# A helical minibinder and its interface with a DjlA-like target

The target is a co-chaperone DjlA N-terminal domain-containing protein from Alteromonadaceae.

Target sequence: MLKSFLKLFEESHKKAEPAYTIELATAALLSELVNADNQVTDTEKEEYEKQLKRLVNVDDEAMELLLQRGHQTADDAVDLVHFTQVLNNHYSAEEKVSVIKSLWVIAYADNSLAPLEESTIRQIADLLYVPHSQFIKTKLEVVEGTK

Starting binder sequence: SSPSEERLRAVMADVQADARAGNGTMKILFSLALEDYQRVLRIAERRGLSPEEKDRRFQRIADELEAQRKRILERQAAQ

Backbone model:
């Protein structure tokens, strides 16, 4: 039953568009970081919105929907594999590195980095096949860029 | 499947048709609705839900989706 229903939607999107958009997957990955410690600061929320607007090019109405509801898609740990697969199917290596950099910007928004946030970024980078050198480089760019 | 689940599928199909016709906002709305639908299924599978609670969750999603679709179409028609 579940597979039959999803098949109706997913197969109709095979040639043109995936069932989950790259925009939603991006929002969900950024939200995973913001929600990691169950206490979201105002600074992290502001940075999440700024980074999502930078990474995703949609009109204001679609952005409003993503900002209102995009963070709710990251409730389950299983979703990381699903959402990173969407990005792997559609983003270049450079675009994936840009996502990792945005995760560092959000995590470092308060000029501190929690171990859980760093571990989450590492997990996402591994699932996106971002090389270790780029994971480190993007971290340093953000930390030193904030001066 | 429940009546609310069948109704939700119907509204999702309408949103999907709008998205396929080139409506970029409906593309995002469909993706959000699909995730909401799958979340109910995951919760039911992992933790269990009574038939009544499952139907109530689908009803809320369908109501919200239908209202959002209507609002988006009305706003776009006024432009």
């Amino acid at each position: 039953m579940l597979k039959s229903f999803l098949k109706l939607f997913e197969e109709s999107h095979k040639k043109a568009e995936p069932a989950y958009t790259i925009e939603l997957a991006t929002a969900a990955l950024l939200s995973e970081l913001v929600n990691a410690d169950n206490q979201v600061t105002d600074t992290e929320k502001e940075e999440y919105e700024k980074q999502l607007k930078r990474l995703v090019n949609v009109d204001d109405e679609a952005m409003e929907l993503l900002l209102q509801r995009g963070h709710q898609t990251a409730d389950d740990a299983v979703d990381l594999v699903h959402f990173t697969q969407v990005l792997n199917n559609h983003y270049s290596a450079e675009e994936k590195v840009s996502v990792i950099k945005s995760l560092w910007v959000i995590a470092y928004a308060d000029n501190s980095l929690a171990p859980l946030e760093e571990s989450t970024i590492r997990q996402i980078a591994d699932l996106l096949y971002v090389p270790h050198s780029q994971f480190i480089k993007t971290k340093l760019e953000v930390v030193e860029g904030t001066k | 499947s429940s009546p609310s689940e069948e109704r939700l599928r119907a509204v999702m199909a309408d949103v999907q048709a709008d998205a396929r016709a080139g409506n970029g906002t409906m593309k995002i709305l469909f993706s959000l609705a699909l995730e909401d639908y799958q979340r109910v299924l995951r919760i039911a599978e992992r933790r269990g839900l009574s038939p009544e609670e499952k139907d109530r969750r689908f009803q809320r999603i369908a109501d919200e989706l239908e209202a959002q679709r209507k609002r988006i179409l009305e706003r776009q028609a006024a432009q």

Every structure and outcome described here is a computed prediction, and none is a laboratory measurement.

## The later turns of helix 2

The first mutant swaps L to K at position 41 in binder helix 2, where the leucine rests against target L2. The net result is that predicted binding is unaffected. The lysine finds no lasting partner, and binder S31 and L34 lose touch with target L24 and A19, respectively. These contacts seem dispensable, and the starting sequence remains the working design.

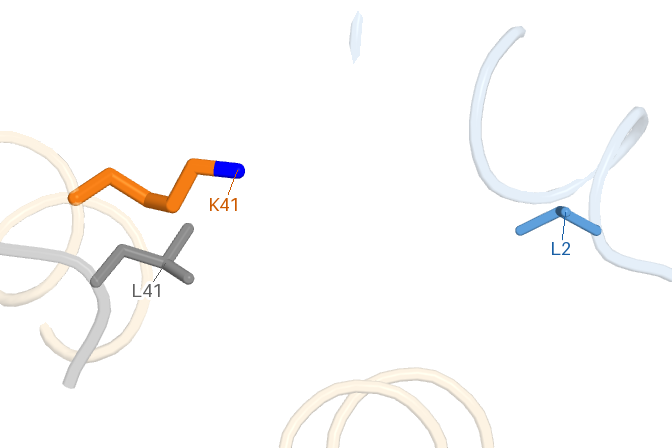
The swap of L to K at position 41 beside target L2, with the old side chain in gray, the new one in orange and target residues in blue. Here and below, any dashes link polar atoms that lie close in one sampled model; only those that persist from model to model count as bonds in the text.

One turn earlier, Q to F at position 38 replaces a glutamine that touches target L6 and Y20 and hydrogen bonds to the latter. Carrying this swap, the modelled complex appears about as stable as that of the working design. The phenylalanine makes no steady contact, the pose shifts, and binder K27, F30 and S31 lose their packing with target T21, F9 and L24. An aromatic ring near a tyrosine evidently does not guarantee stacking, and the swap is set aside.

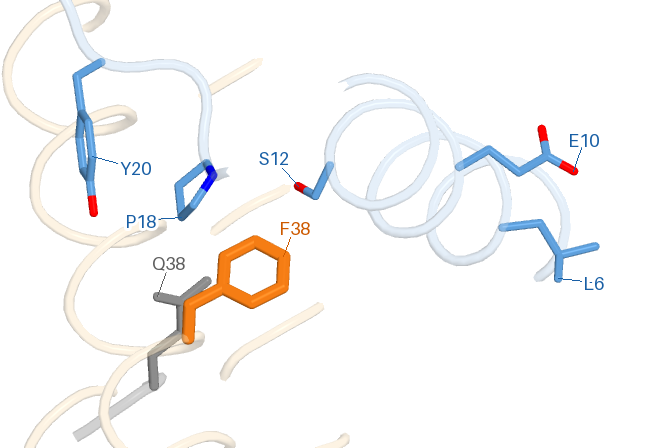
Q to F at position 38, with target L6, E10, S12, P18 and Y20.

## Helix 3 and the opposing target helix

The swap of E to D at position 64 shortens a helix 3 side chain that has no regular target partner. Predicted binding moves neither up nor down. The aspartate is equally unengaged, as might be expected when the charge is preserved and the reach reduced, and the binder keeps E64.

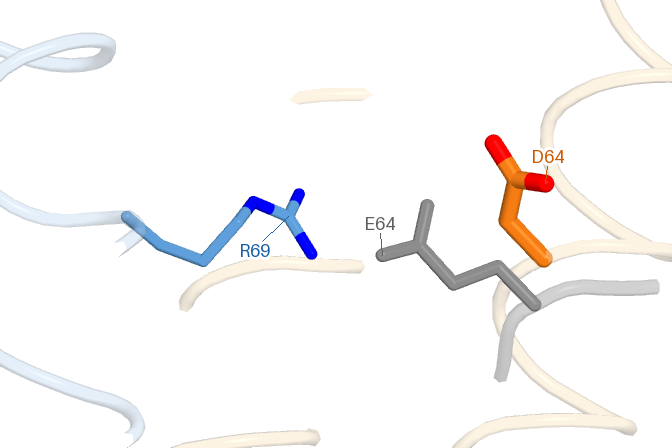
E to D at binder position 64, with target R69.

A turn further along, Q to N at position 68 shortens an amide side chain that only grazes target L65. The upshot is improved predicted binding, and this mutant becomes the working design. The asparagine settles against L65 in a shifted pose, while binder L32 gains a backbone hydrogen bond with target R69 and binder E35 meets target F83. Removing a methylene group may let both binder helices seat more snugly.

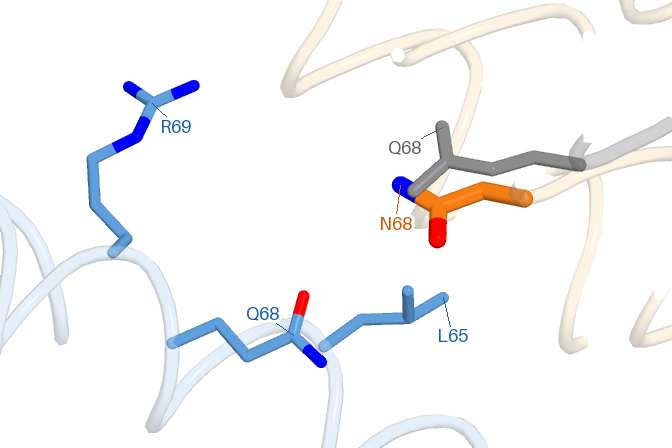
Q to N at binder position 68, with target L65, Q68 and R69.

## The joint face of helices 2 and 3

The next mutant combines Y to I at position 37, I to V at position 72 and R to P at position 75. Binder Y37 brushes target F5 and L6, binder I72 brushes target E61 and L65, and binder R75 lies against target E61, pairing its charge with E61 and E64. With these swaps, the predicted complex appears far less stable, and they are discarded. No reliable pose emerges. Proline both removes the charge and disrupts helical hydrogen bonding, making it a plausible but unisolated cause.

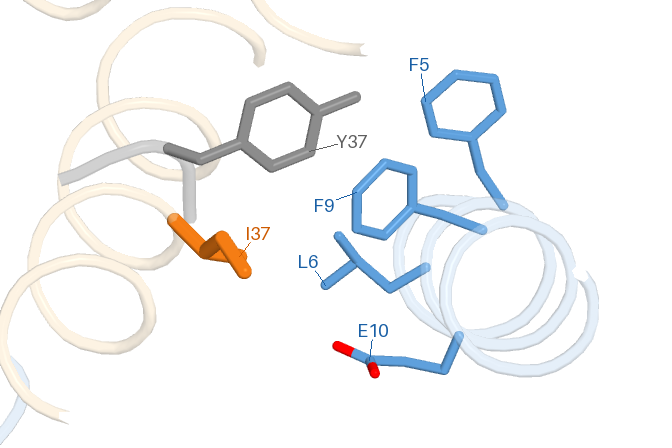
Y to I at position 37, laid onto the earlier design's pose, with target F5, L6, F9 and E10.

Within helix 2, K to T at position 27 is paired with R to Y at position 47. The lysine leans on target T21, whereas the arginine has no lasting contact. Computed binding moves downward, and neither swap is kept. The threonine only skims target A19, and the tyrosine reaches target D75. Binder R39 gains a salt bridge to target D79, but binder T25 loses its hydrogen bond to target D59, and binder I28 trades target E23 for Y20. Losing the long lysine may loosen this end of the interface, although the tyrosine could also contribute.

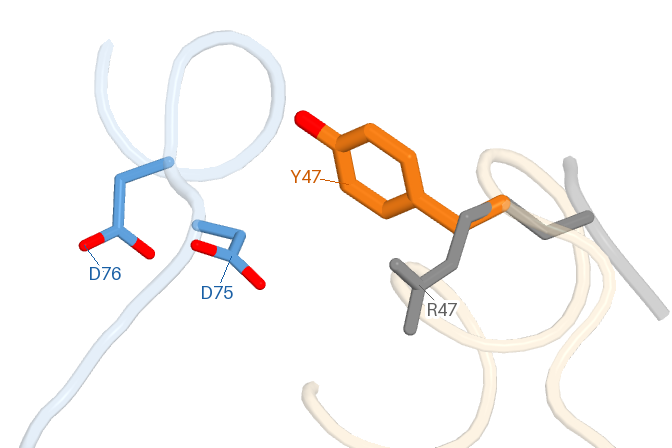
R to Y at position 47, with target D75 and D76.

Another mutant carries R to E at position 20, I to K at position 28 and R to Q at position 75. Binder R20, in helix 1, is by now unengaged; I28 nestles among target T21, E23, A62 and L66; and binder R75 forms salt bridges with target E61 and E64. The overall prediction is much poorer binding, so the working design stands. The mutant cannot be placed with confidence. A charge in the partly nonpolar pocket and the loss of ionic pairing could each be costly, but their effects cannot be separated.

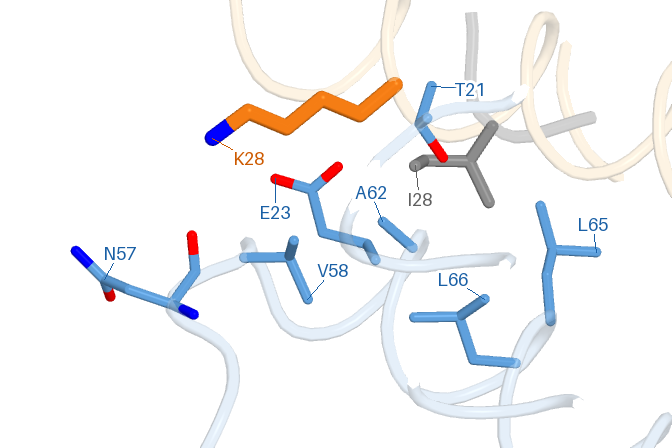
I to K at position 28, laid onto the earlier design's pose, with target residues including T21, E23, A62 and L66.

The swaps of E to T at position 35, E to M at position 45 and R to L at position 71 also come together. Binder E35 touches target Y20 and F83, binder E45 has no steady partner, and binder R71 pairs with target E61 and E64. The modelled complex appears less stable than that of the working design, and the set is dropped. Without a trustworthy pose, contacts cannot explain the decline, though removing a positive charge opposite the target's glutamates is one candidate.

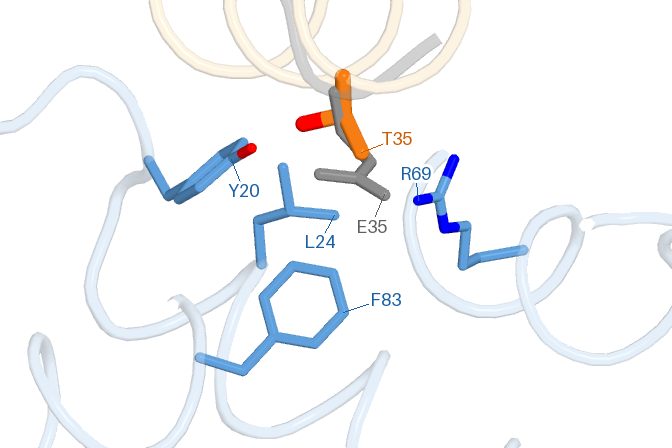
E to T at position 35, with target Y20, L24, R69 and F83.

## Helix 2 along target Y20, R69 and D79

The swap of L to S at position 34 places a small polar residue where leucine lies against target Y20. Predicted binding stays about level. The serine holds no contact, and binder R9 parts from target F5. This leucine seems to contribute little, although it stays in the working design.

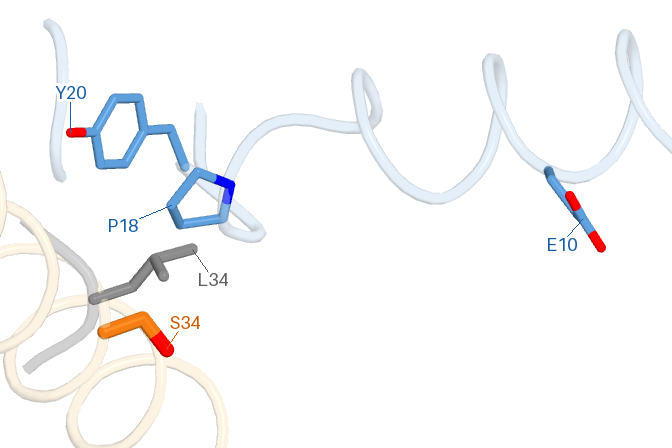
L to S at position 34, with target E10, P18 and Y20.

Nearby, L to A at position 32 truncates a residue that contacts target L24, L65 and R69 and shares a backbone hydrogen bond with R69. On balance, computed binding is unaffected, and the leucine is retained. The alanine only grazes L24 and R69, while other contacts rearrange: binder T25 moves its hydrogen bond from target D59 to E61, binder I28 exchanges target E23 for Y20, and binder E64 bonds to target Q72. These adjustments may offset the lost packing.

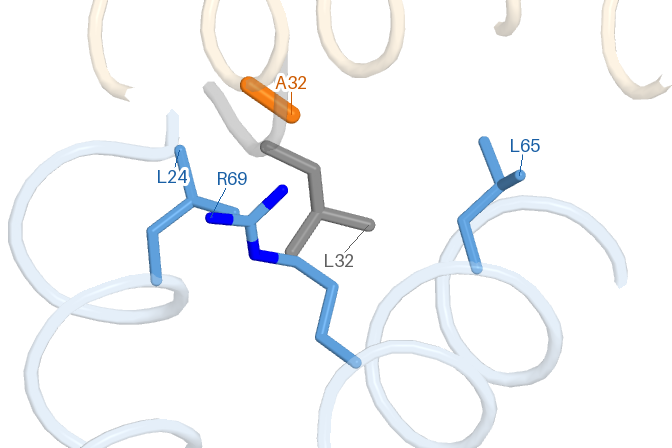
L to A at position 32, with target L24, L65 and R69.

The swap of R to Q at position 42 neutralizes a side chain that rests on target D79 and forms a salt bridge with it. The predicted complex appears as stable as before. The glutamine has no persistent contact, suggesting that the ion pair is worth little, as is common where water competes for the charges. The swap is not carried forward.

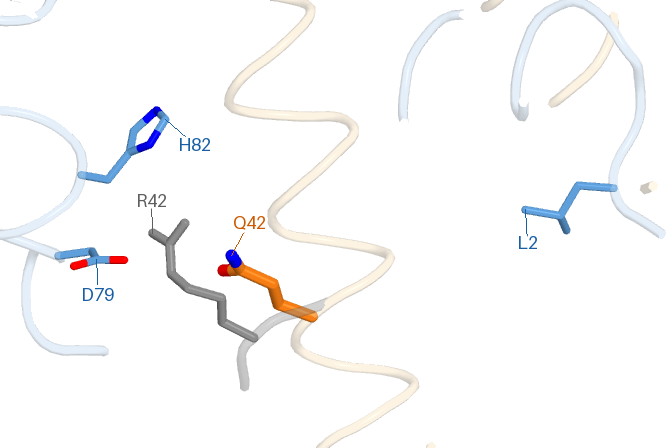
R to Q at position 42, with target L2, D79 and H82.

The following mutant joins L to I at position 32 with E to N at position 35. The leucine sits against target L24, L65 and R69, and the glutamate against target Y20 and F83. Predicted binding moves sharply upward, and both swaps enter the working design. The isoleucine keeps the same packing partners without the backbone hydrogen bond, and the asparagine both touches and hydrogen bonds to Y20. Binder R71 loses its salt bridge to target E64. A neutral amide may suit these aromatic surroundings better than a carboxylate, and the branched isoleucine may fit more closely, but neither swap can be credited alone.

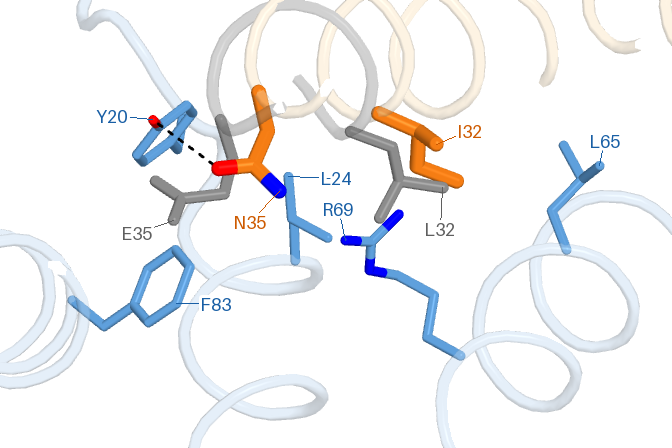
L to I at position 32 and E to N at position 35, with target Y20, L24, L65, R69 and F83.

## Polar positions around the interface

The swap of S to A at position 4, an unengaged site in helix 1, accompanies Q to D at position 38, where the glutamine hydrogen bonds to target Y20. Taken together, they leave expected binding unchanged, and neither is adopted here. The alanine stays free and the aspartate makes only glancing contact with Y20. As with the earlier phenylalanine, the glutamine's hydrogen bond appears expendable.

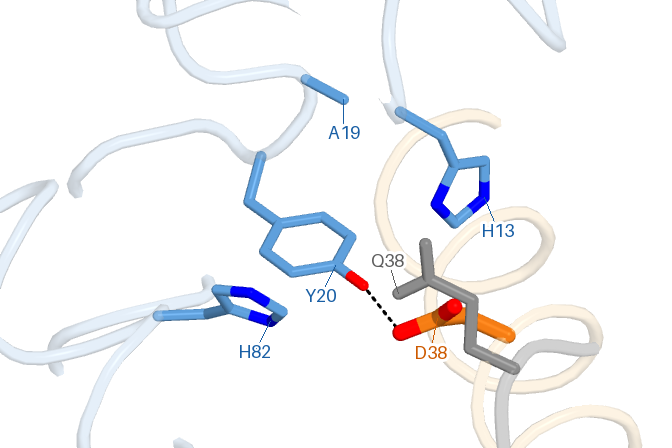
Q to D at position 38, with target H13, A19, Y20 and H82.

In helix 3, E to R at position 64 reverses the charge of a residue that now lightly touches target Q68. The modelled complex appears no more or less stable, so the glutamate stays. The arginine finds no steady partner, and the tolerance of either charge suggests that this position faces mostly solvent.

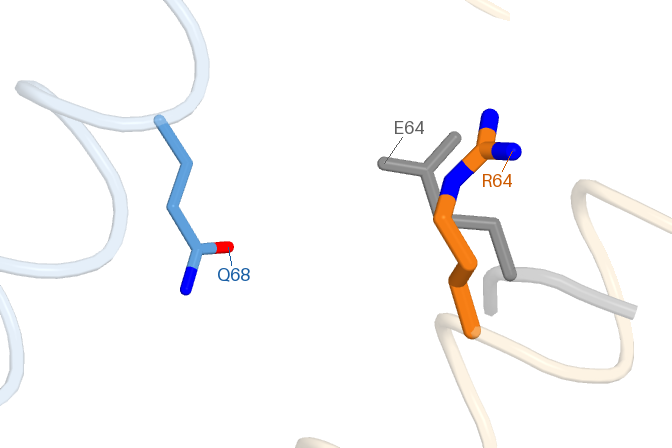
E to R at binder position 64, with target Q68.

A further mutant combines D to N at position 36, Q to D at position 38 and D to E at position 55. Binder D36 forms a salt bridge with target R69, binder Q38 hydrogen bonds to target Y20, and binder D55, in helix 3, has no lasting contact. The result is improved predicted binding, and all three swaps are carried forward. Binder N36 now hydrogen bonds to target Q72, the new aspartate bonds to Y20, and binder E55 remains unengaged. Since aspartate at position 38 brings no gain in the earlier pairing, the new amide at position 36 is the likeliest contributor, though it is not tested alone.

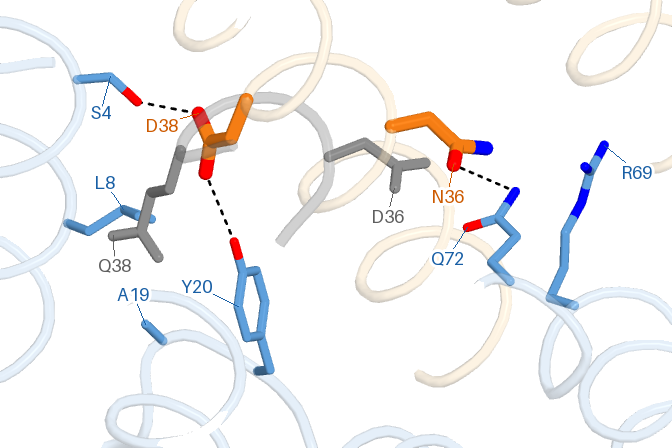
D to N at position 36 and Q to D at position 38, with target residues including A19, Y20, R69 and Q72.

## The target loop at Y20 and T21

The swaps of K to N at position 27 and N to I at position 35 alter residues that rest on target T21 and Y20, respectively. Computed binding moves steeply downward, and both are rejected. Binder N27 scarcely reaches T21, while I35 contacts target Y20, L24 and F83. Binder S31 leaves T21 and instead hydrogen bonds to the backbone of target A19, and binder I28 loses target E23 while gaining L65. The added nonpolar contact may come at the price of the hold on T21, although the blame cannot be divided between the swaps.

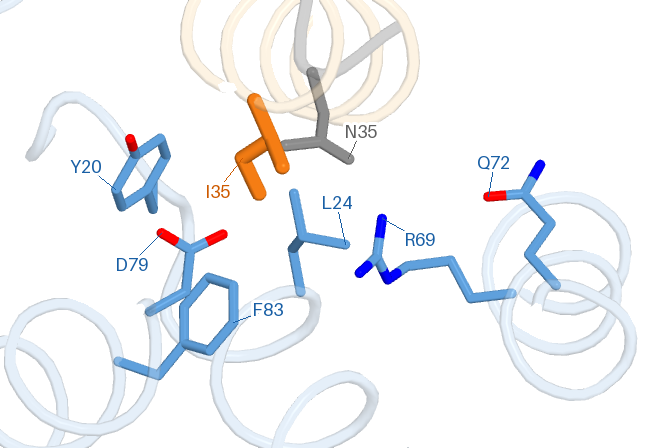
N to I at position 35, with target residues including Y20, L24 and F83.

On its own, K to D at position 27 replaces the lysine lying along target T21 with a short acidic side chain. The prediction is poorer binding, and the lysine is kept. The aspartate hardly meets T21, and binder I28 loses target A62. Binder D38 also comes close to the like charge of target D79, and new contacts from binder Q16 to the backbone of target F9 and from binder I72 to target L65 do not appear to compensate. Threonine, asparagine and aspartate are all shorter than lysine and lack its positive charge, so either property could matter here.

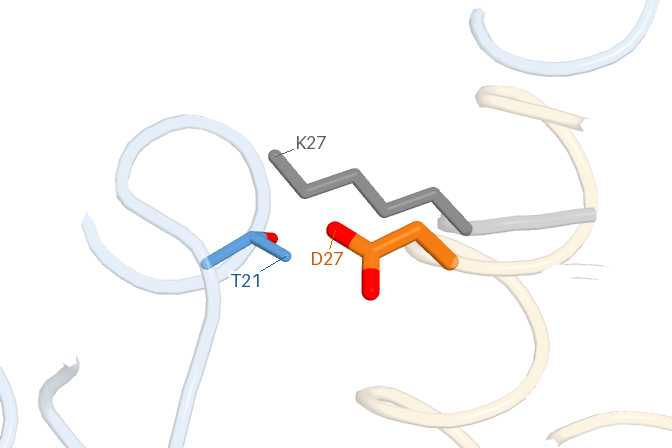
K to D at position 27, with target T21.

## The interface as a whole

The best design overall carries L to I at position 32, E to N at position 35, D to N at position 36, Q to D at position 38, D to E at position 55 and Q to N at position 68. It is predicted to bind far better than the starting design, and its interface is modelled with confidence.

Final binder sequence: SSPSEERLRAVMADVQADARAGNGTMKILFSIALNNYDRVLRIAERRGLSPEEKERRFQRIADELEANRKRILERQAAQ

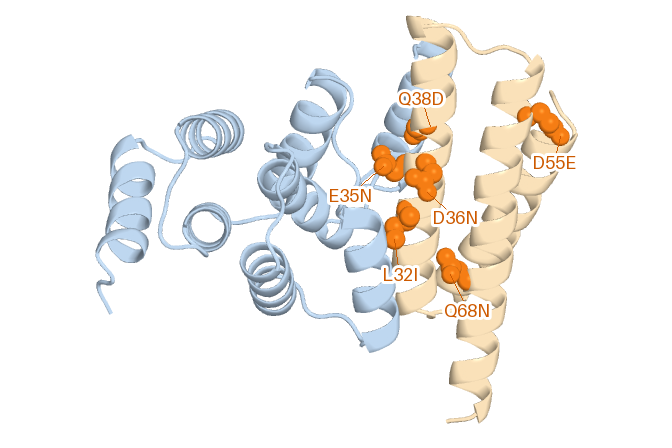
The whole final complex, with the target in pale blue, the binder in pale orange and the side chains that differ from the start as orange spheres.

The predictions favor an interface carried mainly by binder helix 2. At its beginning, they favor a long lysine at position 27 against target T21, with isoleucine at position 28 among target T21, E23, A62 and L66. Binder T25 and S31, which are never swapped, supply hydrogen bonds to target D59 and T21. Further along, the favored combination is isoleucine at position 32 against target L65 and R69, with short neutral amides at positions 35 and 36 facing target Y20 and Q72. Helix 3 supports this surface with asparagine at position 68 on target L65, the only gain traced to a single swap, and arginine at position 75 opposite target E61 and E64.

Binder positions 34, 38, 41, 42 and 64 tolerate the swaps tried. The predictions disfavor aspartate at position 27 and probably other short residues there. With less certainty, because the evidence comes from combined swaps, they also argue against a charge at position 28, threonine or isoleucine at position 35, proline in helix 3, and removal of the arginines that face the target's glutamates.